# Mutating a minibinder against glutaredoxin-2

The target is mitochondrial glutaredoxin-2 from Bdelloidea.

Target sequence: MALNSSLSAADHIQKLIHDYPVVIFSKSNCPYCNKAKKILSKYTLDNKYYVLELNQLSNTDEYQTELQKLTNDRTVPRIFIDGKCIGDEEDLENLEKTGDLKKQLEAIKDL

Starting binder sequence: GKNYFLDLENGWVFWAYIDEDRGEFEVGLEDENDLDDDKDVILAFNKDSSVEEVVRKIKEKLEEFEINPTPEEEERILELAKEGFEEFKKIMQ

Predicted complex (target, then binder):
Amino acid sequence: MALNSSLSAADHIQKLIHDYPVVIFSKSNCPYCNKAKKILSKYTLDNKYYVLELNQLSNTDEYQTELQKLTNDRTVPRIFIDGKCIGDEEDLENLEKTGDLKKQLEAIKDL
Amino acid sequence: GKNYFLDLENGWVFWAYIDEDRGEFEVGLEDENDLDDDKDVILAFNKDSSVEEVVRKIKEKLEEFEINPTPEEEERILELAKEGFEEFKKIMQ
């Protein structure tokens, strides 16, 4: 799916955040992205979790441009829970520390 | 972004990252033995910082958190930080 050259970055981003309860737009060598993934690894998310590694795509800037439009921030990680942007690694860490992340993830129903 | 890593014998990890999206040179020290990650140290520097400031701040954190690298490890940490910061400044010019 993600490699179809006719599918725009905007459409692909919308499809991912619609199809998966948890989505991270990431760069594989970014320490903040890896820290975010480590936080989420504490939860059993299985098929509810999708990671798109932007640095492995041929059109990385197109995705970051669209993420800027959607969230007012083009930087990675960009993290979505239940179709809503929760922010970056610092935002995720804050939700974890308060227990709010656990509550949000437990509220997610099966597809 | 270009990154640099060094594993210390005592379980700490040094890393540095050139964050072109944020315009920052970032340095981290992490204790791999800490299951909660709440003792991670992250420093950020912009293009107006000096290499002397980068080195000073890293040394301060090594002492503050009692990380205690060997002399050889500390030398490598500082070499990587200087190399990374010089590369960061070139990219941001």

All structures and binding outcomes here are computed predictions, not measurements.

## Tyr17 to Phe

Which direction does binding move with binder Tyr17 to Phe? Downward, the prediction says. On the binder's second strand, Tyr17 rests against target Cys30 and Pro31. Phenylalanine lacks only the hydroxyl, yet the candidate cannot be placed reliably on the target. The hydroxyl seems to matter, though the contacts do not show why. The starting design remains the template, the best design so far and the basis of the next candidate.

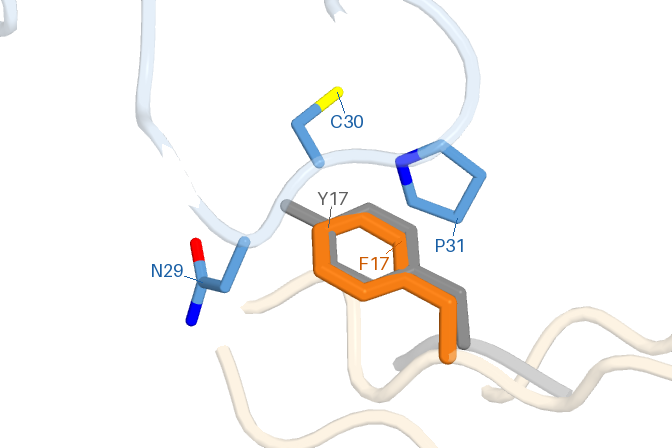
Tyr17 to Phe, with the old side chain in gray, the new one in orange, and target Asn29, Cys30 and Pro31 in blue. Here and below, any dashes link polar atoms that lie close in one sampled model; a bond that most other predictions lack is treated as absent in the text.

## Tyr17 to Leu and Asp37 to Leu

What are Tyr17 to Leu and Asp37 to Leu together likely to do to binding? They are predicted to diminish it. The binder gives up its ring against target Cys30 and Pro31, along with a loop aspartate that grazes target Lys38. No dependable bound structure emerges, and the two effects cannot be separated. Neither mutation is kept.

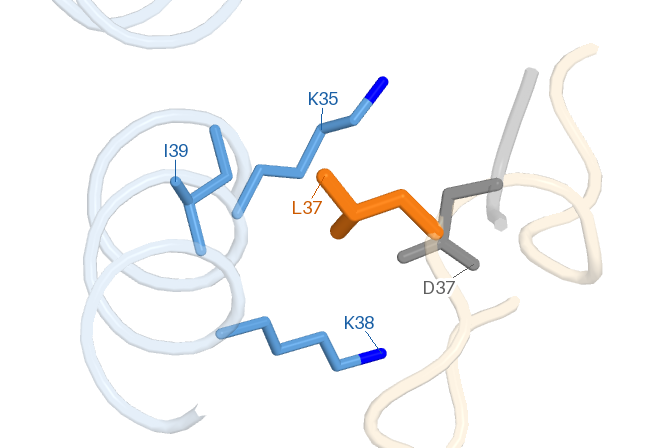
Asp37 to Leu, with target Lys35, Lys38 and Ile39.

## Glu26 to Arg

Suppose Glu26 becomes Arg. Would that be an upgrade for binding? No, a predicted downgrade. Glu26, on the binder's third strand, lies against target Tyr32. With arginine the binding arrangement becomes uncertain, so a longer, positively charged side chain appears to be a poor fit. The template stands.

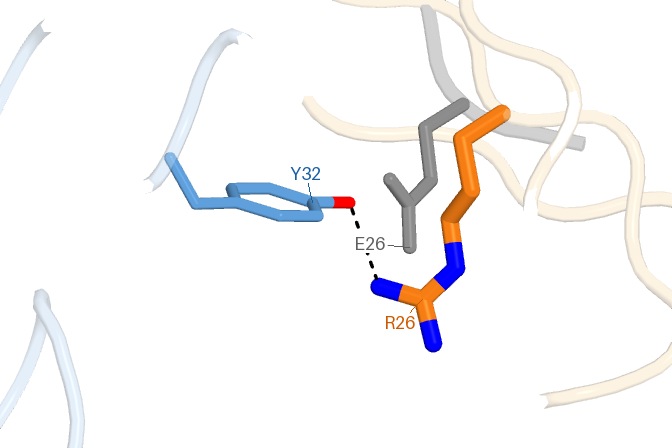
Glu26 to Arg, with target Tyr32.

## Asp7 to Pro

Is Asp7 to Pro harmful or helpful to the complex? Neither; it is modelled as roughly neutral. Neither residue makes a lasting target contact from this spot on the binder's first strand, which probably explains the indifference. Asp7 stays.

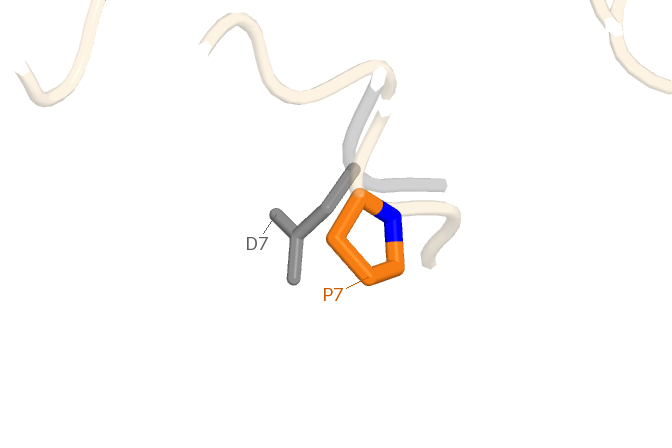
Asp7 to Pro, with no target residue near enough to draw.

## Glu26 to Leu

Which way does binding move with Glu26 to Leu? Sharply upward, by prediction. Leucine sits against target Tyr32 as glutamate did, and the gain comes even though binder Asp40 loses its salt bridge to target Lys35. A nonpolar side chain plausibly covers the aromatic ring without the cost of burying a charge, a cost that glutamate and arginine would share. This candidate becomes the template.

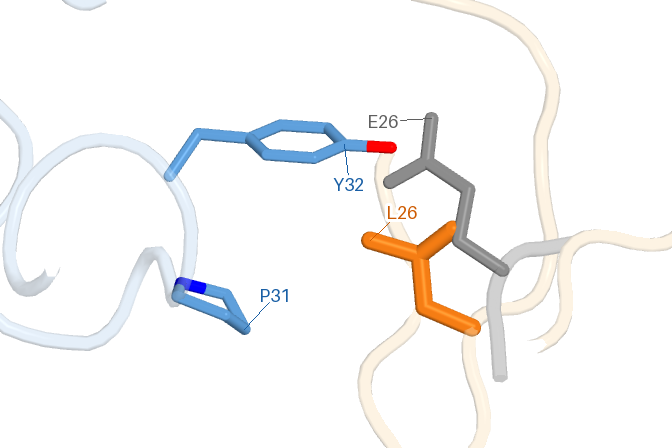
Glu26 to Leu, with target Pro31 and Tyr32.

## Arg22 to Ile

What is Arg22 to Ile likely to do to binding? It is expected to diminish it greatly. From a binder loop, Arg22 lies along target Tyr32 and Thr75 and hydrogen-bonds to Thr75 and the Val76 backbone. Isoleucine keeps only the packing against Thr75. Elsewhere, binder Ile42 meets target Tyr32, while binder Asp37 loses a salt bridge to target Lys38. The missing hydrogen bonds are the likeliest cause, and Arg22 is retained.

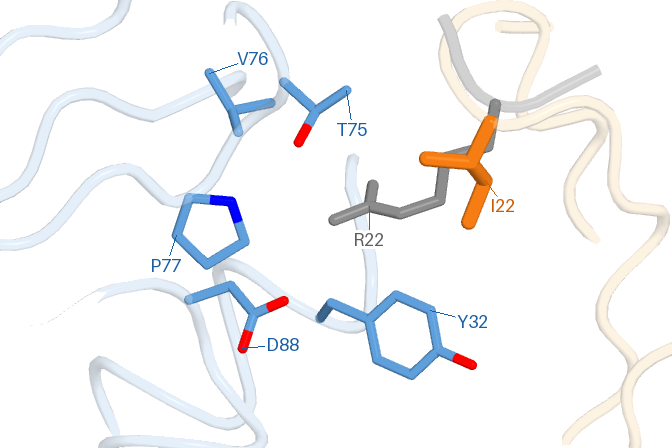
Arg22 to Ile, with target Tyr32, Thr75, Val76, Pro77 and Asp88.

## Tyr17 to Asp

Would changing Tyr17 to Asp be an upgrade? No, a large downgrade in predicted binding. In the template, the tyrosine covers target Asn29, Cys30 and Pro31, whereas the candidate finds no convincing docked position. A short, charged side chain presumably cannot replace that broad surface. The mutation is dropped.

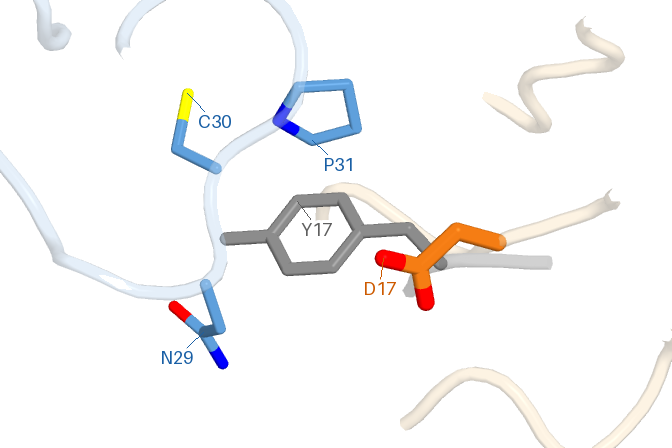
Tyr17 to Asp, with target Asn29, Cys30 and Pro31.

## Gly1 to Asn

Does Gly1 to Asn harm or help the complex? It harms the modelled complex. The backbone of the binder's terminal glycine hydrogen-bonds to target Asn29, while asparagine makes no persistent contact. Binder Asn3 also loses its hydrogen bonds to target Asn29, suggesting that the added side chain unsettles this end of the chain. Gly1 stays.

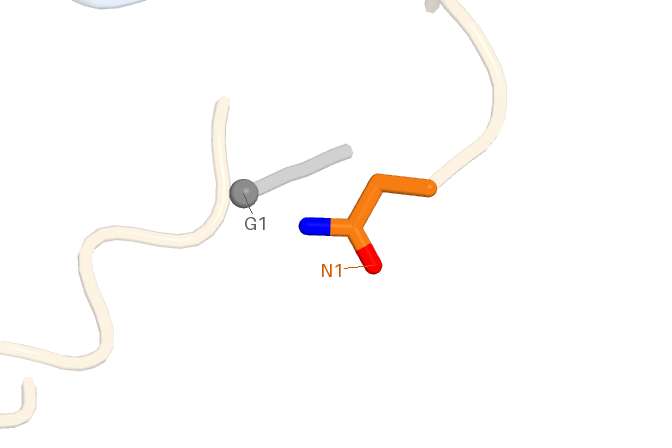
Gly1 to Asn, with the old binder overlaid on the new pose and no target residue near enough to draw.

## Trp15 to Asn

Where does binding go with Trp15 to Asn? Predicted binding rises steeply. On the binder's second strand, tryptophan leans on target Pro31; asparagine instead hydrogen-bonds to the backbone of target Asn29. Binder Asp21 gains a salt bridge to target Arg74, binder Glu24 a hydrogen bond to target Tyr32, and binder Leu26 contact with target Pro31. Binder Gly1 and Asn3 give up their hydrogen bonds to target Asn29. Removing the bulky ring may let the binder settle into a better position. This is the new template.

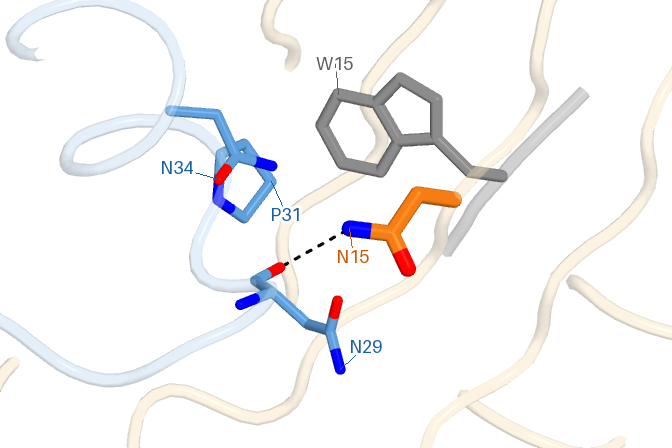
Trp15 to Asn, with target Asn29, Pro31 and Asn34.

## Glu30 to Pro

What should Glu30 to Pro do to binding? Little or nothing, as computed. The binder's third strand loses the Glu30 salt bridge to target Lys38 and the Glu24 hydrogen bond to target Tyr32, and proline holds no contact of its own. A backbone hydrogen bond appears between binder Asp40 and target Lys35, so the losses may be minor or offset. The template is unchanged.

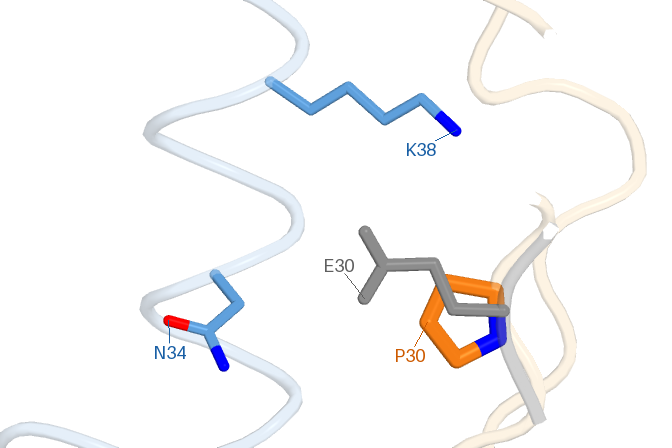
Glu30 to Pro, with target Asn34 and Lys38.

## Asp21 to Trp

Suppose Asp21 is swapped for Trp. Is that an upgrade? No, a severe predicted downgrade. This binder loop aspartate forms salt bridges with target Lys27 and Arg74 and a hydrogen bond with target Gln64. Tryptophan merely rests against Arg74.

Binder Asn15 and Glu24 also lose their hydrogen bonds, and binder Arg22 leaves target Tyr32 and sits near the like-charged target Arg78. New contact between binder Tyr17 and target Lys27 does not compensate. This basic patch apparently prefers a small acidic partner, and Asp21 stays.

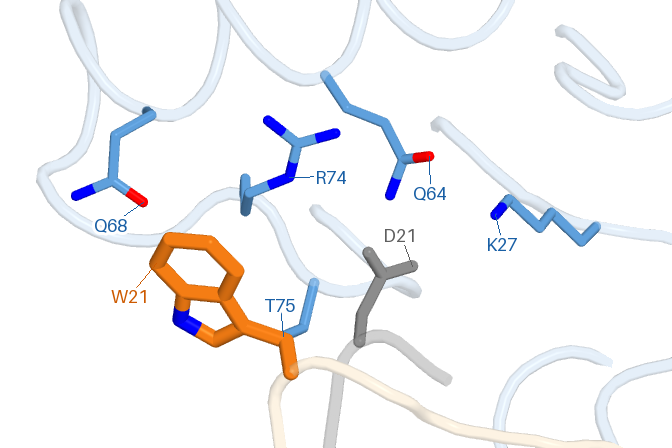
Asp21 to Trp, with target Lys27, Gln64, Gln68, Arg74 and Thr75.

## Asp19 to Phe

Is Asp19 to Phe harmful or helpful? Harmful, in the prediction. Asp19, on the binder's second strand, only brushes target Tyr32. Phenylalanine presses against target Tyr32 and Val76, but binder Arg22 loses its hydrogen bonds to target Thr75 and the Val76 backbone. The ring probably crowds out interactions worth more than its own, so added packing need not be a gain. It is not carried forward.

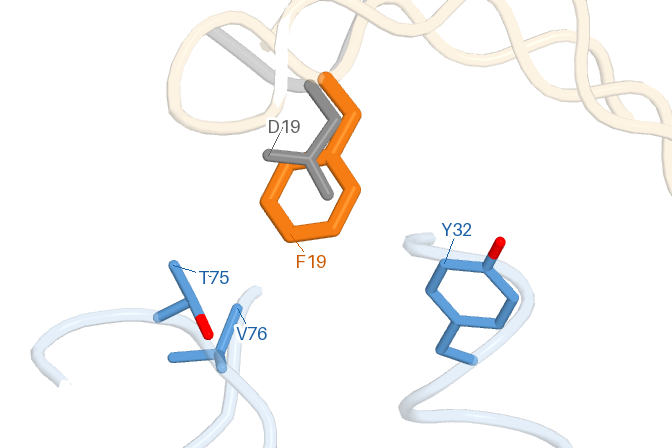
Asp19 to Phe, with target Tyr32, Thr75 and Val76.

## Leu26 to Val

Which direction does binding move with Leu26 to Val? Nowhere; the prediction stays about flat. Both side chains lie against target Pro31 and Tyr32, which suggests that nonpolar character matters more here than exact size. The template keeps leucine.

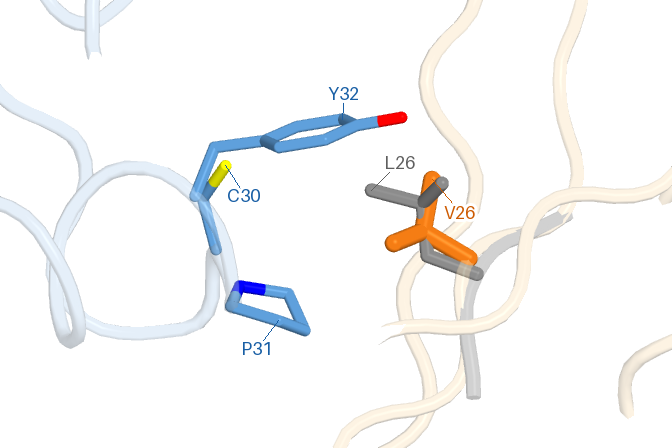
Leu26 to Val, with target Cys30, Pro31 and Tyr32.

## Leu35 to Met

What is Leu35 to Met likely to do to binding? No real change is predicted. This binder loop leucine skims target Lys38 and Lys42, and methionine skims target Lys38 and Ser41. With such light contact, there seems little to win or lose. Leu35 remains.

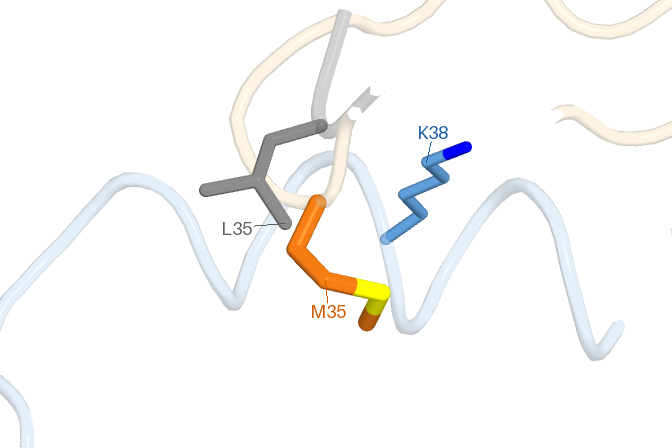
Leu35 to Met, with target Lys38.

## Gly28 to Ala and Asp37 to Val

Suppose a candidate combines Gly28 to Ala with Asp37 to Val. Would that be an upgrade? Yes, an upgrade in predicted binding. On the binder's third strand, alanine's methyl group turns a glancing contact with target Pro31 into packing. In the loop, Asp37 lies against target Lys35, Lys38 and Ile39 and pairs with Lys42, but sits near the target's acidic Glu93 and Glu96. Valine keeps the packing, extends it to Glu93 and removes the charge.

Binder Leu35 now settles against target Lys42. Besides the Asp37 salt bridge, the binder loses the links from Asp21, Glu24 and Glu30 to target Arg74, Tyr32 and Lys38, respectively. Better filling and less repulsion could both contribute, but neither mutation is tested alone. Both enter the template.

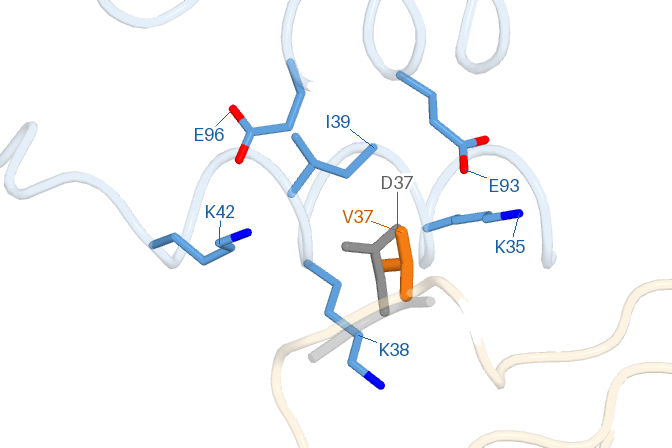
Asp37 to Val, with target Lys35, Lys38, Ile39, Lys42, Glu93 and Glu96.

## Glu24 to Tyr

Does Glu24 to Tyr harm or help the complex? Neither; the computed effect is about neutral. In this template, Glu24 on the binder's third strand hardly reaches target Tyr32, and tyrosine finds no stable contact. The position appears to contribute little, and Glu24 stays.

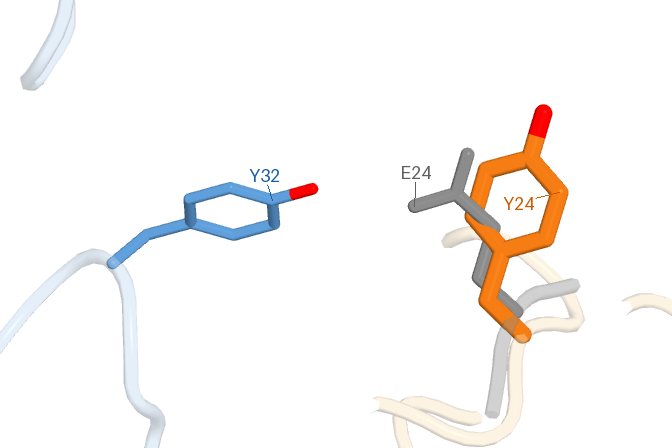
Glu24 to Tyr, with target Tyr32.

## Glu30 to Gly

Which way does binding move with Glu30 to Gly? It is predicted to stay about level. Binder Glu30 now only grazes target Pro31 and Asn34, and glycine loses even that. Binder Asn3 gains a hydrogen bond to target Asn29, and binder Asp40 comes against target Lys35. As with proline, the glutamate looks dispensable, though the template keeps it.

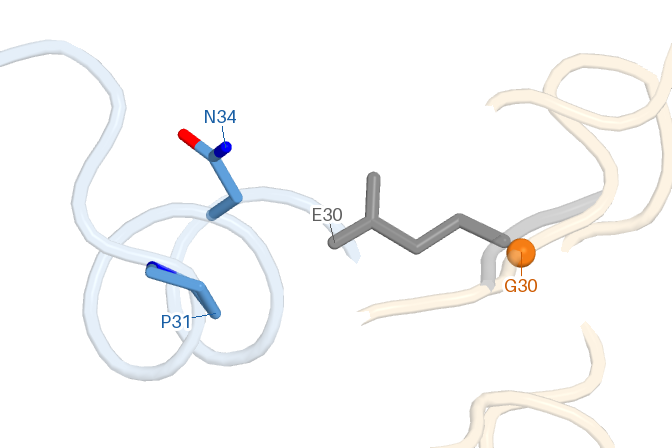
Glu30 to Gly, with target Pro31 and Asn34.

## Tyr17 to Thr and Asp40 to Tyr

What are Tyr17 to Thr and Asp40 to Tyr likely to do to binding? Together they are expected to diminish it. Threonine still touches target Pro31 but no longer covers Asn29 and Cys30. In the binder loop, Tyr40 trades a salt bridge with target Lys38 for packing against target Pro31, Asn34, Lys35 and Lys38, plus backbone-mediated hydrogen bonds with Pro31 and Lys35.

Binder Asp21 and Glu30 regain salt bridges to target Arg74 and Lys38, while binder Leu35 and Val37 lose packing against target Lys42 and Lys38, respectively. Given the other candidates lacking Tyr17, its removal is the likelier cause, but the effect of Tyr40 alone is unknown. Neither mutation is kept.

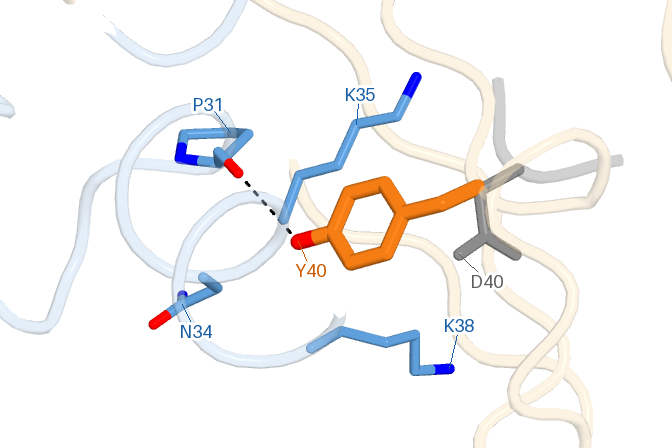
Asp40 to Tyr, with target Pro31, Asn34, Lys35 and Lys38.

## Trp15 to Asn, Glu26 to Leu, Gly28 to Ala and Asp37 to Val

The best design of the series carries these four mutations. Its interface is modelled with confidence, and it is predicted to bind far better than the start.

Its sequence: GKNYFLDLENGWVFNAYIDEDRGEFLVALEDENDLDVDKDVILAFNKDSSVEEVVRKIKEKLEEFEINPTPEEEERILELAKEGFEEFKKIMQ

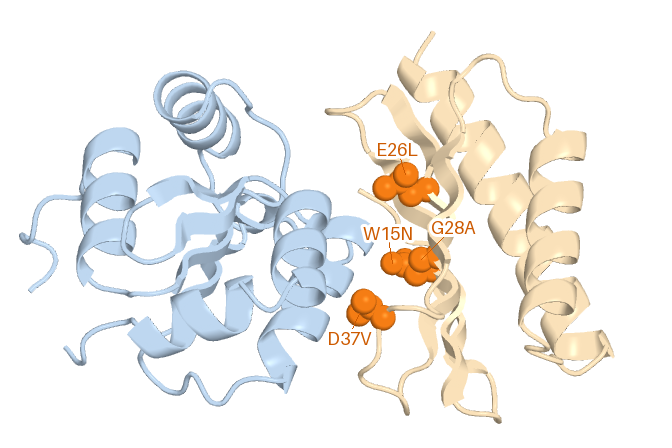
The whole complex, with the target in pale blue, the binder in pale orange, and the side chains that differ from the start as orange spheres.

## What this target wants from a binder

The predictions favor uncharged cover over target Asn29 through Tyr32. That means tyrosine at binder position 17, where even phenylalanine falls short, a nonpolar leucine or valine at 26, and a small hydrogen-bonding asparagine rather than tryptophan at 15.

They also favor two charged anchors on the binder: Asp21 facing target Lys27 and Gln64, and Arg22 hydrogen-bonding to target Thr75 and the Val76 backbone. Binder Ala28 and Val37 are favored as a pair, placing small nonpolar groups against target Pro31 and the helical surface around target Lys35, Lys38 and Ile39.

The predictions argue against charge at binder positions 17 and 26, hydrophobic replacements for either anchor, and a bulky ring at 19 that disturbs Arg22. Glycine is preferred to asparagine at position 1, at least while Trp15 is present. The mutations tried at binder positions 7, 24, 30 and 35 make little predicted difference.